The target is a bacterial protein containing an oligogalacturonate lyase domain, and the sequence shown may be just one domain of it.

Target sequence: MVDIRDGVPRNVYHEQPGELVTHESWWVDDQILFCGGTHPKPTEDSHVKVLNLTTGIVRIVGAGSWWPGATPAELAKHNWWHAAGSADGRWVAADNWHGDIMLFEGRTTRPRLLTTGHRTYAGGEHPHVGWDRAGKAVVFASHKLGNVDVCVAQIPDTWQKANP

The starting design, a 90-residue minibinder: MKKLTLEAYLYNSELGEIFEAELKIETTKKNLKKVLEKEAEKLLNKYGIPEGYPWQASAYNEKTDQTLVLIIYREKGKAKVAIYGDDLED

A model of the two together, with the target as the first chain:
């Protein structure tokens, strides 16, 4: 991961051997979201992580899962491939190969299953989660209705109140 | 000696459900994995969780900006824990 904001490239994150770093995006407060894992197959334990450029600290904001003997179908349910943060820093949305759209609370990392059954990988499309400007809705692609549609899912008001 | 409070989650994406529990432990860093596996056994037994249903647990430490993440699962009838992240308060 390289910072070029001042026109001079510098490395801000060095991948460890066997680490995957992918799908980087800006978030709040000089933070960069990215996905990946560190197990022998890092795509099978893909977590949503955030790098704080000020402190150099990396934390997991959205936990993925891997365990010995897990099948590909089991792993598809529990490993995150794309992520996007809301502009207010309250939420991280993530998608997986199972067709789940998950929210993680930005501070506590608490998961909330927003919607599921999207099956987008079966059609060769990825959900590619994104946010509206206000942090009230997630936008994504879905095959749930038989064709690829652009979908919008609203965040329940009760979840917003529980995650101030 | 360290005290950890982790929020443990099991979600069922086919049914749109999340089951929540709290995992509280007190241990040293040396004994962390062993103590976690004992507490995970209790959690999995309490809720009757079979193999193939991993339970995730996490704790965010705002002082260090680190998140400890656990994957709690059964393997051949025994509770196991995979640990990600490690920066716990002393």
């Amino acid at each position: 991961m390289v910072d070029i904001r001042d026109g001079v490239p510098r490395n801000v994150y060095h991948e460890q051997p066997g680490e995957l770093v992918t799908h980087e995006s800006w978030w709040v407060d000089d933070q960069i979201l990215f996905c990946g894992g560190t197990h022998p197959k890092p795509t099978e334990d893909s977590h949503v992580k955030v790098l704080n450029l000020t402190t150099g600290i990396v934390r997991i904001v959205g936990a993925g899962s891997w365990w010995p003997g897990a099948t590909p179908a089991e792993l598809a349910k529990h490993n995150w491939w794309h992520a996007a943060g809301s502009a207010d820093g309250r939420w991280v949305a993530a998608d997986n190969w199972h067709g789940d759209i998950m929210l993680f609370e930005g501070r506590t990392t608490r998961p909330r299953l927003l919607t599921t059954g999207h099956r987008t990988y079966a059609g060769g499309e990825h959900p590619h989660v994104g946010w509206d400007r206000a942090g009230k809705a997630v936008v994504f692609a879905s095959h749930k209705l038989g064709n690829v549609d652009v979908c919008v899912a609203q965040i329940p008001d009760t979840w917003q109140k529980a995650n101030p | 000696m360290k005290k950890l409070t982790l929020e443990a989650y099991l979600y069922n994406s086919e049914l749109g459900e999340i089951f929540e529990a709290e995992l509280k432990i007190e241990t040293t860093k040396k004994n962390l994995k062993k103590v976690l596996e004992k507490e995970a056994e209790k959690l999995l037994n309490k809720y009757g969780i079979p193999e193939g249903y991993p339970w995730q647990a996490s704790a965010y430490n705002e002082k260090t900006d680190q998140t400890l993440v656990l994957i709690i699962y059964r393997e051949k009838g025994k509770a196991k824990v995979a640990i990600y992240g490690d920066d716990l308060e002393d």

The site spans target strands around Ile60 and Pro111, with neighbouring loops and helices. It mixes nonpolar surfaces such as Trp80, Met102 and Leu113 with polar and charged groups such as Arg107, Thr109 and Arg110. The binder meets it mainly with side chains from its own strands. All structures and binding effects here are computed, and none is measured. Each mutant is built on and compared with the reference, the best design so far, which is initially the starting design.

The first mutant carries Q66E. Binder Gln66, on strand 4, hydrogen-bonds to the backbone of target Val58. Predicted affinity falls, and the mutant has no reliable pose. Glutamate keeps the shape of glutamine but cannot donate a hydrogen bond, so it may be a poor partner for that backbone.

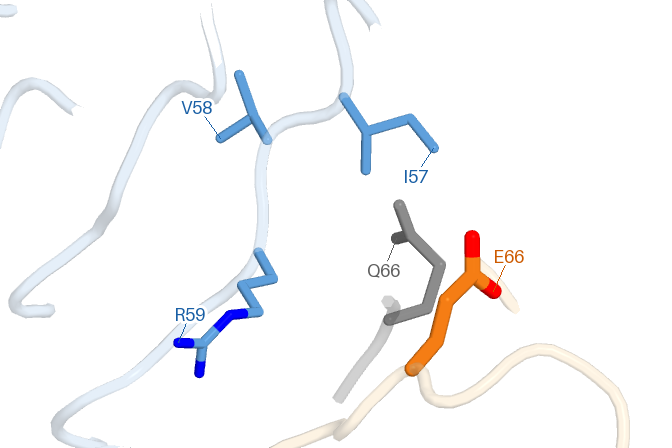
Q66E laid onto the reference pose near target Ile57, Val58 and Arg59, with the old side chain gray, the new one orange and target residues blue. In every panel, a dashed line is a polar contact in that particular model; the text goes by what most predictions agree on, which may be fewer bonds.

The next mutant combines Y11F, S13Q and I18L. Binder Tyr11, on strand 1, packs against target Trp80 and Met102, loop residue Ser13 hydrogen-bonds to target His98, and Ile18, on strand 2, rests on target Pro111, Arg112 and Leu113. Computed binding goes down sharply, with no convincing placement of the binder. Losing a hydroxyl, lengthening a polar side chain or moving a branch point could each spoil a close fit, and their effects cannot be separated.

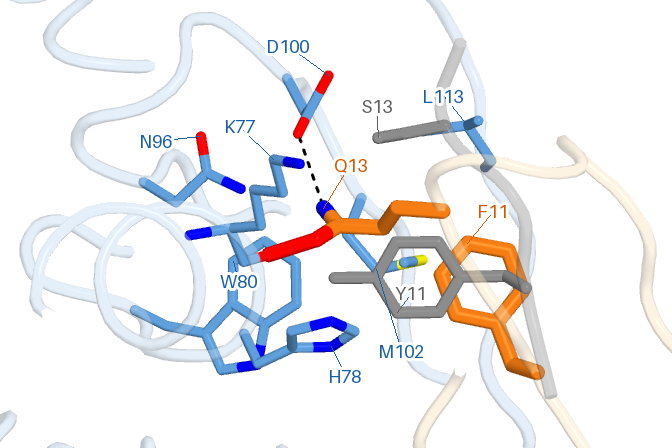
Y11F and S13Q, with target residues including His78, Trp80, Asp100, Met102 and Leu113.

Y9E replaces a strand 1 tyrosine that lies against target Arg110 and Pro111. The edit is predicted to be severely damaging, and the pose becomes uncertain. Glutamate could in principle pair with the arginine, but it probably cannot replace the broad ring that covers both residues.

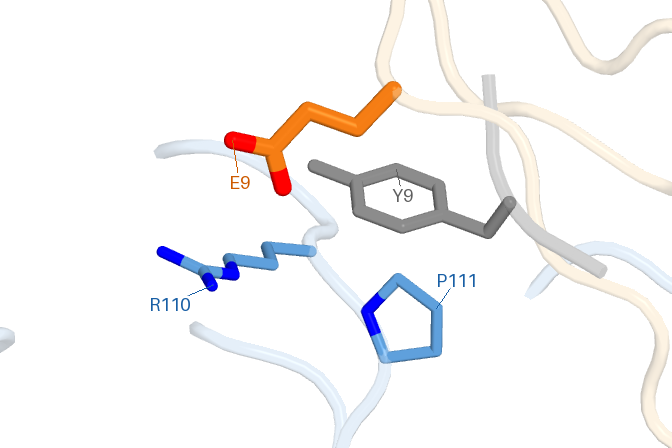
Y9E laid onto the reference pose beside target Arg110 and Pro111.

E20R reverses the charge of binder Glu20, on strand 2, which forms a salt bridge with target Arg110. Predicted affinity rises greatly, and this mutant becomes the reference. Arg20 makes no lasting contact with the target, but the pose shifts and binder Gln56 gains a hydrogen bond to the backbone of target Ala63. The benefit may come from the new seating of the binder, though the contacts do not fully explain it. A salt bridge in a model is evidently not always worth keeping.

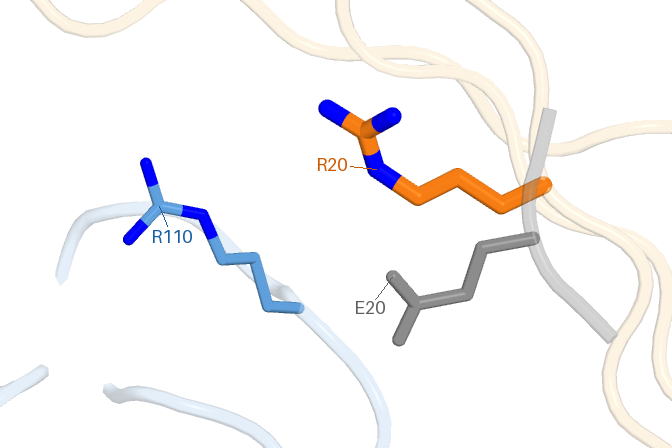
E20R, with target Arg110.

With Arg20 in place, S58T adds a methyl group on strand 3, where binder Ser58 hydrogen-bonds to target Thr109 and the backbone of Thr108. Computed binding drops steeply. Thr58 keeps both bonds and also packs against Thr108, while the pose moves. The contacts alone suggest no loss, so one possibility is that the space is too tight to take a methyl without displacing the binder.

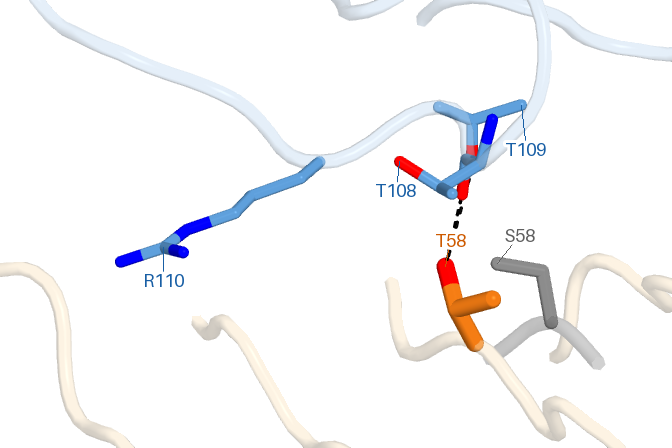
S58T, with target Thr108, Thr109 and Arg110.

D65N removes the charge from binder Asp65, on strand 4, which only grazes target Arg107 in the reference. Predicted affinity falls a long way. Asn65 grazes the same arginine, so the contacts offer no explanation. Attraction between opposite charges acts beyond direct contact, however, and may be what the neutral amide lacks.

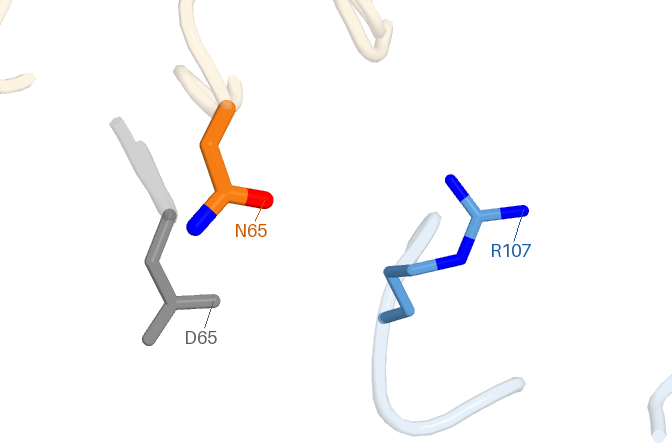
D65N near target Arg107, with the reference binder laid onto the mutant pose.

D65R puts a long, positive side chain in place of the same aspartate at the edge of target Arg107. This is predicted to be highly damaging, and no dependable pose emerges. Repulsion between the arginines is plausible, and together with the asparagine result it suggests a preference for negative charge here.

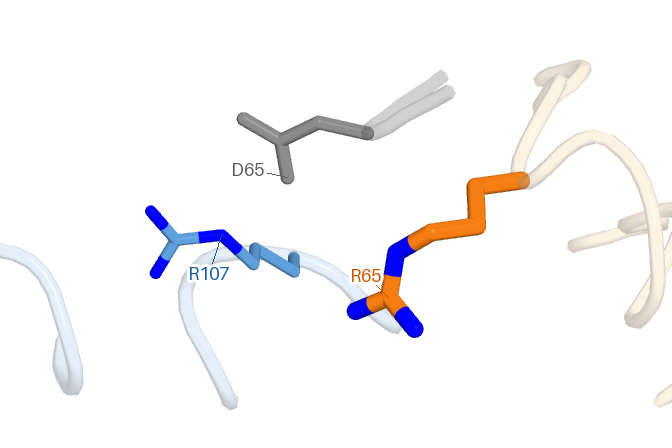
D65R laid onto the reference pose near target Arg107.

Another mutant brings together E7Y, D65E and D86E. In the reference, binder Glu7, on strand 1, forms a salt bridge with target Arg110, while Asp65 brushes target Arg107 and loop residue Asp86 brushes target Ile57. Computed binding goes down heavily, leaving the binding mode unresolved. Tyrosine cannot keep the salt bridge, which is a likely cost, but either lengthened acid could also contribute.

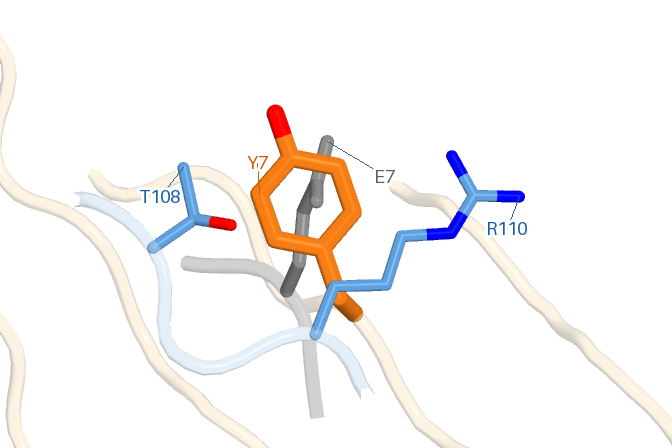
E7Y, with target Thr108 and Arg110.

Y84F takes the hydroxyl off binder Tyr84, a strand 5 residue now packed against target Ile60. Predicted affinity falls markedly, and the binder cannot be placed with confidence. Phenylalanine should be able to make the same nonpolar contact, so the packing does not explain the loss. The hydroxyl may have a polar role that is not apparent in this reference.

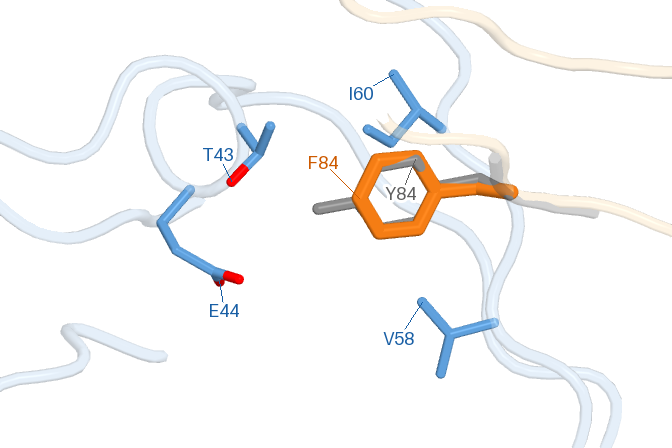
Y84F laid onto the reference pose among target Thr43, Glu44, Val58 and Ile60.

Y73A trims binder Tyr73, on strand 4, which has no persistent target contact in the reference. The edit is predicted to be strongly damaging. Ala73 also makes no stable contact, and the pose shifts so that binder Ile71 packs against target Ala63. These contacts do not account for the result, but the ring may support the binder's own sheet or help set its orientation.

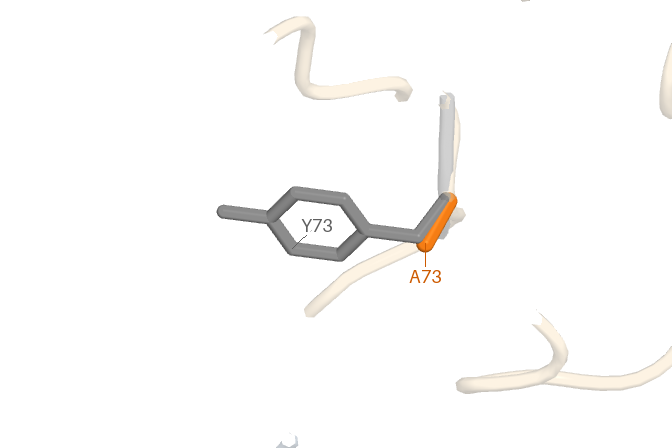
Y73A, with the reference binder laid onto the mutant pose and no target residue close enough to draw.

L10Y, F19L and Y53S come together in the next mutant. Binder Leu10 and Phe19, on strands 1 and 2, have no regular contact with the target, whereas loop residue Tyr53 packs against target Trp66. The combination is predicted to be advantageous and becomes the reference.

Tyr10 and Leu19 still make no regular target contact, and Ser53 only skims target His78. The pose shifts, binder Ile71 packs on target Ala63, and the binder's Tyr84 hydrogen-bonds to the backbone of target Glu44. A smaller loop residue or altered packing within the binder may allow a better fit, but no single edit can take the credit. The Ile71 contact also appeared with Y73A, so it is no guarantee of improvement.

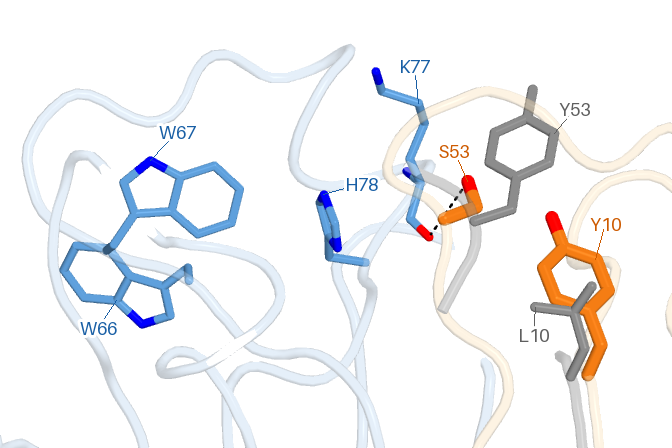
Y53S and L10Y, with target Trp66, Trp67, Lys77 and His78.

On this reference, G16E adds an acidic side chain to strand 2, where binder Gly16 makes only glancing contact with target Leu113. Computed binding is essentially unchanged, and the reference stays. Glu16 packs against and hydrogen-bonds to target Thr116, but sits near the like charge of target Asp100.

As the pose adjusts, binder Ser13 gains packing and a hydrogen bond with target His78, plus a hydrogen bond from its own backbone to target His98. Binder Ile18 loses its packing on target Leu113, and Tyr73 loses the packing it has in this reference on target Glu44. The gains and losses seem to cancel.

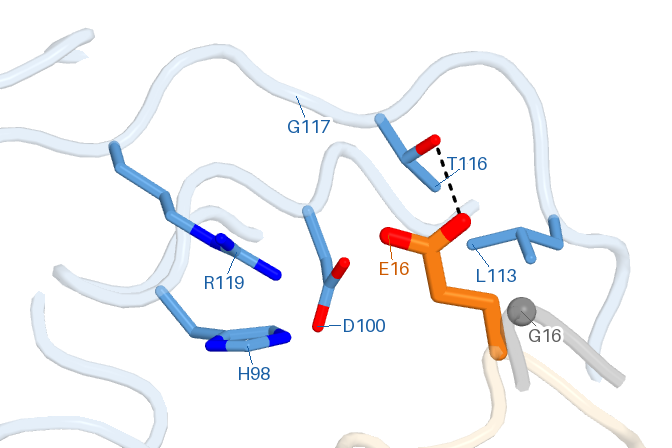
G16E, with target residues including His98, Asp100, Leu113 and Thr116.

The following mutant has Y9F, G85S and D86S. Binder Tyr9 hydrogen-bonds to target Arg110 and packs against it and Pro111. In a binder loop, Gly85 lightly touches target Val58 and Arg59, and Asp86 lightly touches Ile57. Predicted affinity falls. Phe9 keeps the packing but loses the hydrogen bond, and neither serine holds a target contact. The missing hydroxyl is a reasonable suspect, although the loop edits may share the cost.

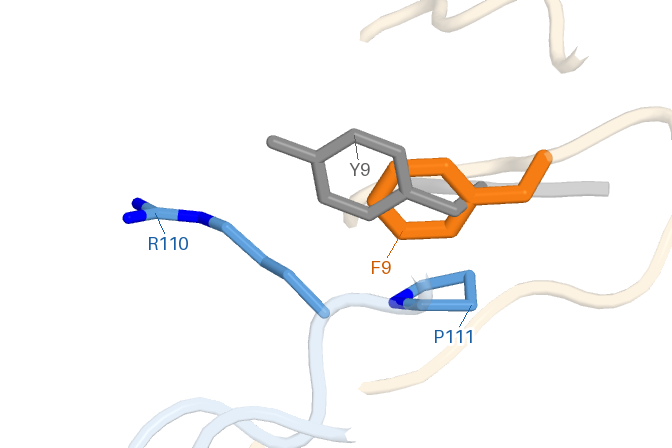
Y9F, with target Arg110 and Pro111.

G16L tries a nonpolar side chain at the glycine bordering target Leu113. It is predicted to be tolerated, with no clear gain, so the reference is kept. Leu16 packs against target Leu113 and Thr116. The pose shifts, bringing binder Pro54 against target Gly64 and Ser65 while Tyr73 again leaves target Glu44. As with glutamate, there appears to be room for a side chain, but new contacts come at the expense of existing ones.

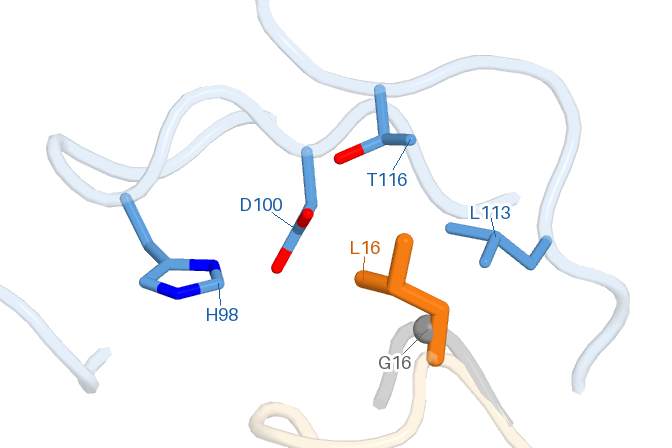
G16L, with target His98, Asp100, Leu113 and Thr116.

S58K replaces the binder serine that hydrogen-bonds to target Thr109 and the Thr108 backbone. Computed binding goes down drastically, and there is no trustworthy pose. Lysine is long and would bring positive charge into an arginine-rich region. Since threonine also does badly, limited space is the simplest shared explanation.

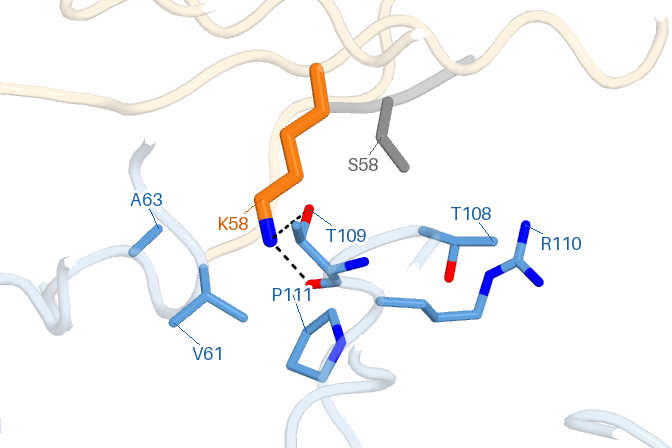
S58K, with target residues including Ala63, Thr108, Thr109 and Arg110.

Y11G, S13N and E51S are applied together. Binder Tyr11 packs against target Trp80, Asp100, Met102 and Leu113 and hydrogen-bonds to Asp100. Ser13 rests on target His98, and loop residue Glu51 has no sustained target contact. Predicted affinity falls sharply, with no well-defined complex. Glycine removes the whole ring and may loosen the strand, making it the likeliest cause, though it is not tested alone.

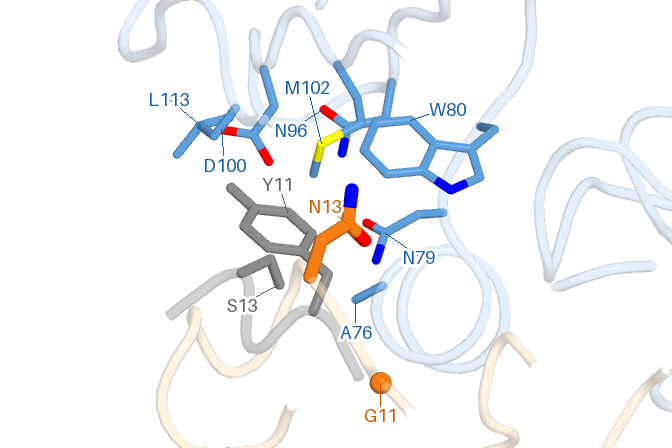
S13N and Y11G laid onto the reference pose, with target residues including Trp80, Asp100, Met102 and Leu113.

The best design overall carries E20R, L10Y, F19L and Y53S. Its predicted binding is far better than that of the starting design, and its interface is modelled with confidence.

Final sequence: MKKLTLEAYYYNSELGEILRAELKIETTKKNLKKVLEKEAEKLLNKYGIPEGSPWQASAYNEKTDQTLVLIIYREKGKAKVAIYGDDLED

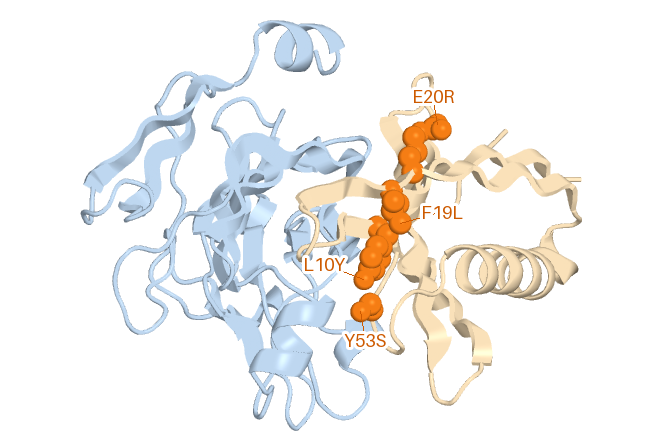
The whole final complex, with the target pale blue, the binder pale orange and side chains that differ from the start as orange spheres.

The predictions favor a binder that covers the target's Trp80, Met102, Pro111 and Leu113 with large aromatic and nonpolar side chains. Binder Tyr9, Tyr11 and Ile18 do this, and the tyrosines also hydrogen-bond to target Arg110 and Asp100, respectively. Evidence for Tyr11 and Ile18 comes only from the modelled contacts and combined edits. On the other side, binder Val69, Ile71 and Tyr84 cover target Ile60, while Tyr73 and Tyr84 reach target Glu44. Both of these tyrosines are best kept.

Between these patches, the predictions favor a small hydroxyl side chain at binder position 58, with Gln56 alongside, to hydrogen-bond with the target's Thr108 and Thr109 segment. They favor neutral glutamine over glutamate at 66. Binder Asp65 and Glu7 end up in salt bridges with target Arg107 and Arg110, yet position 20 does much better as arginine than as another acid. Tyr10, Leu19 and Ser53 are supported as a set, and position 16 accepts glutamate or leucine without benefit. The changes to avoid are added bulk at 58, loss of negative charge at 65, loss of the rings at 9 and 73, and removal of the hydroxyl at 84.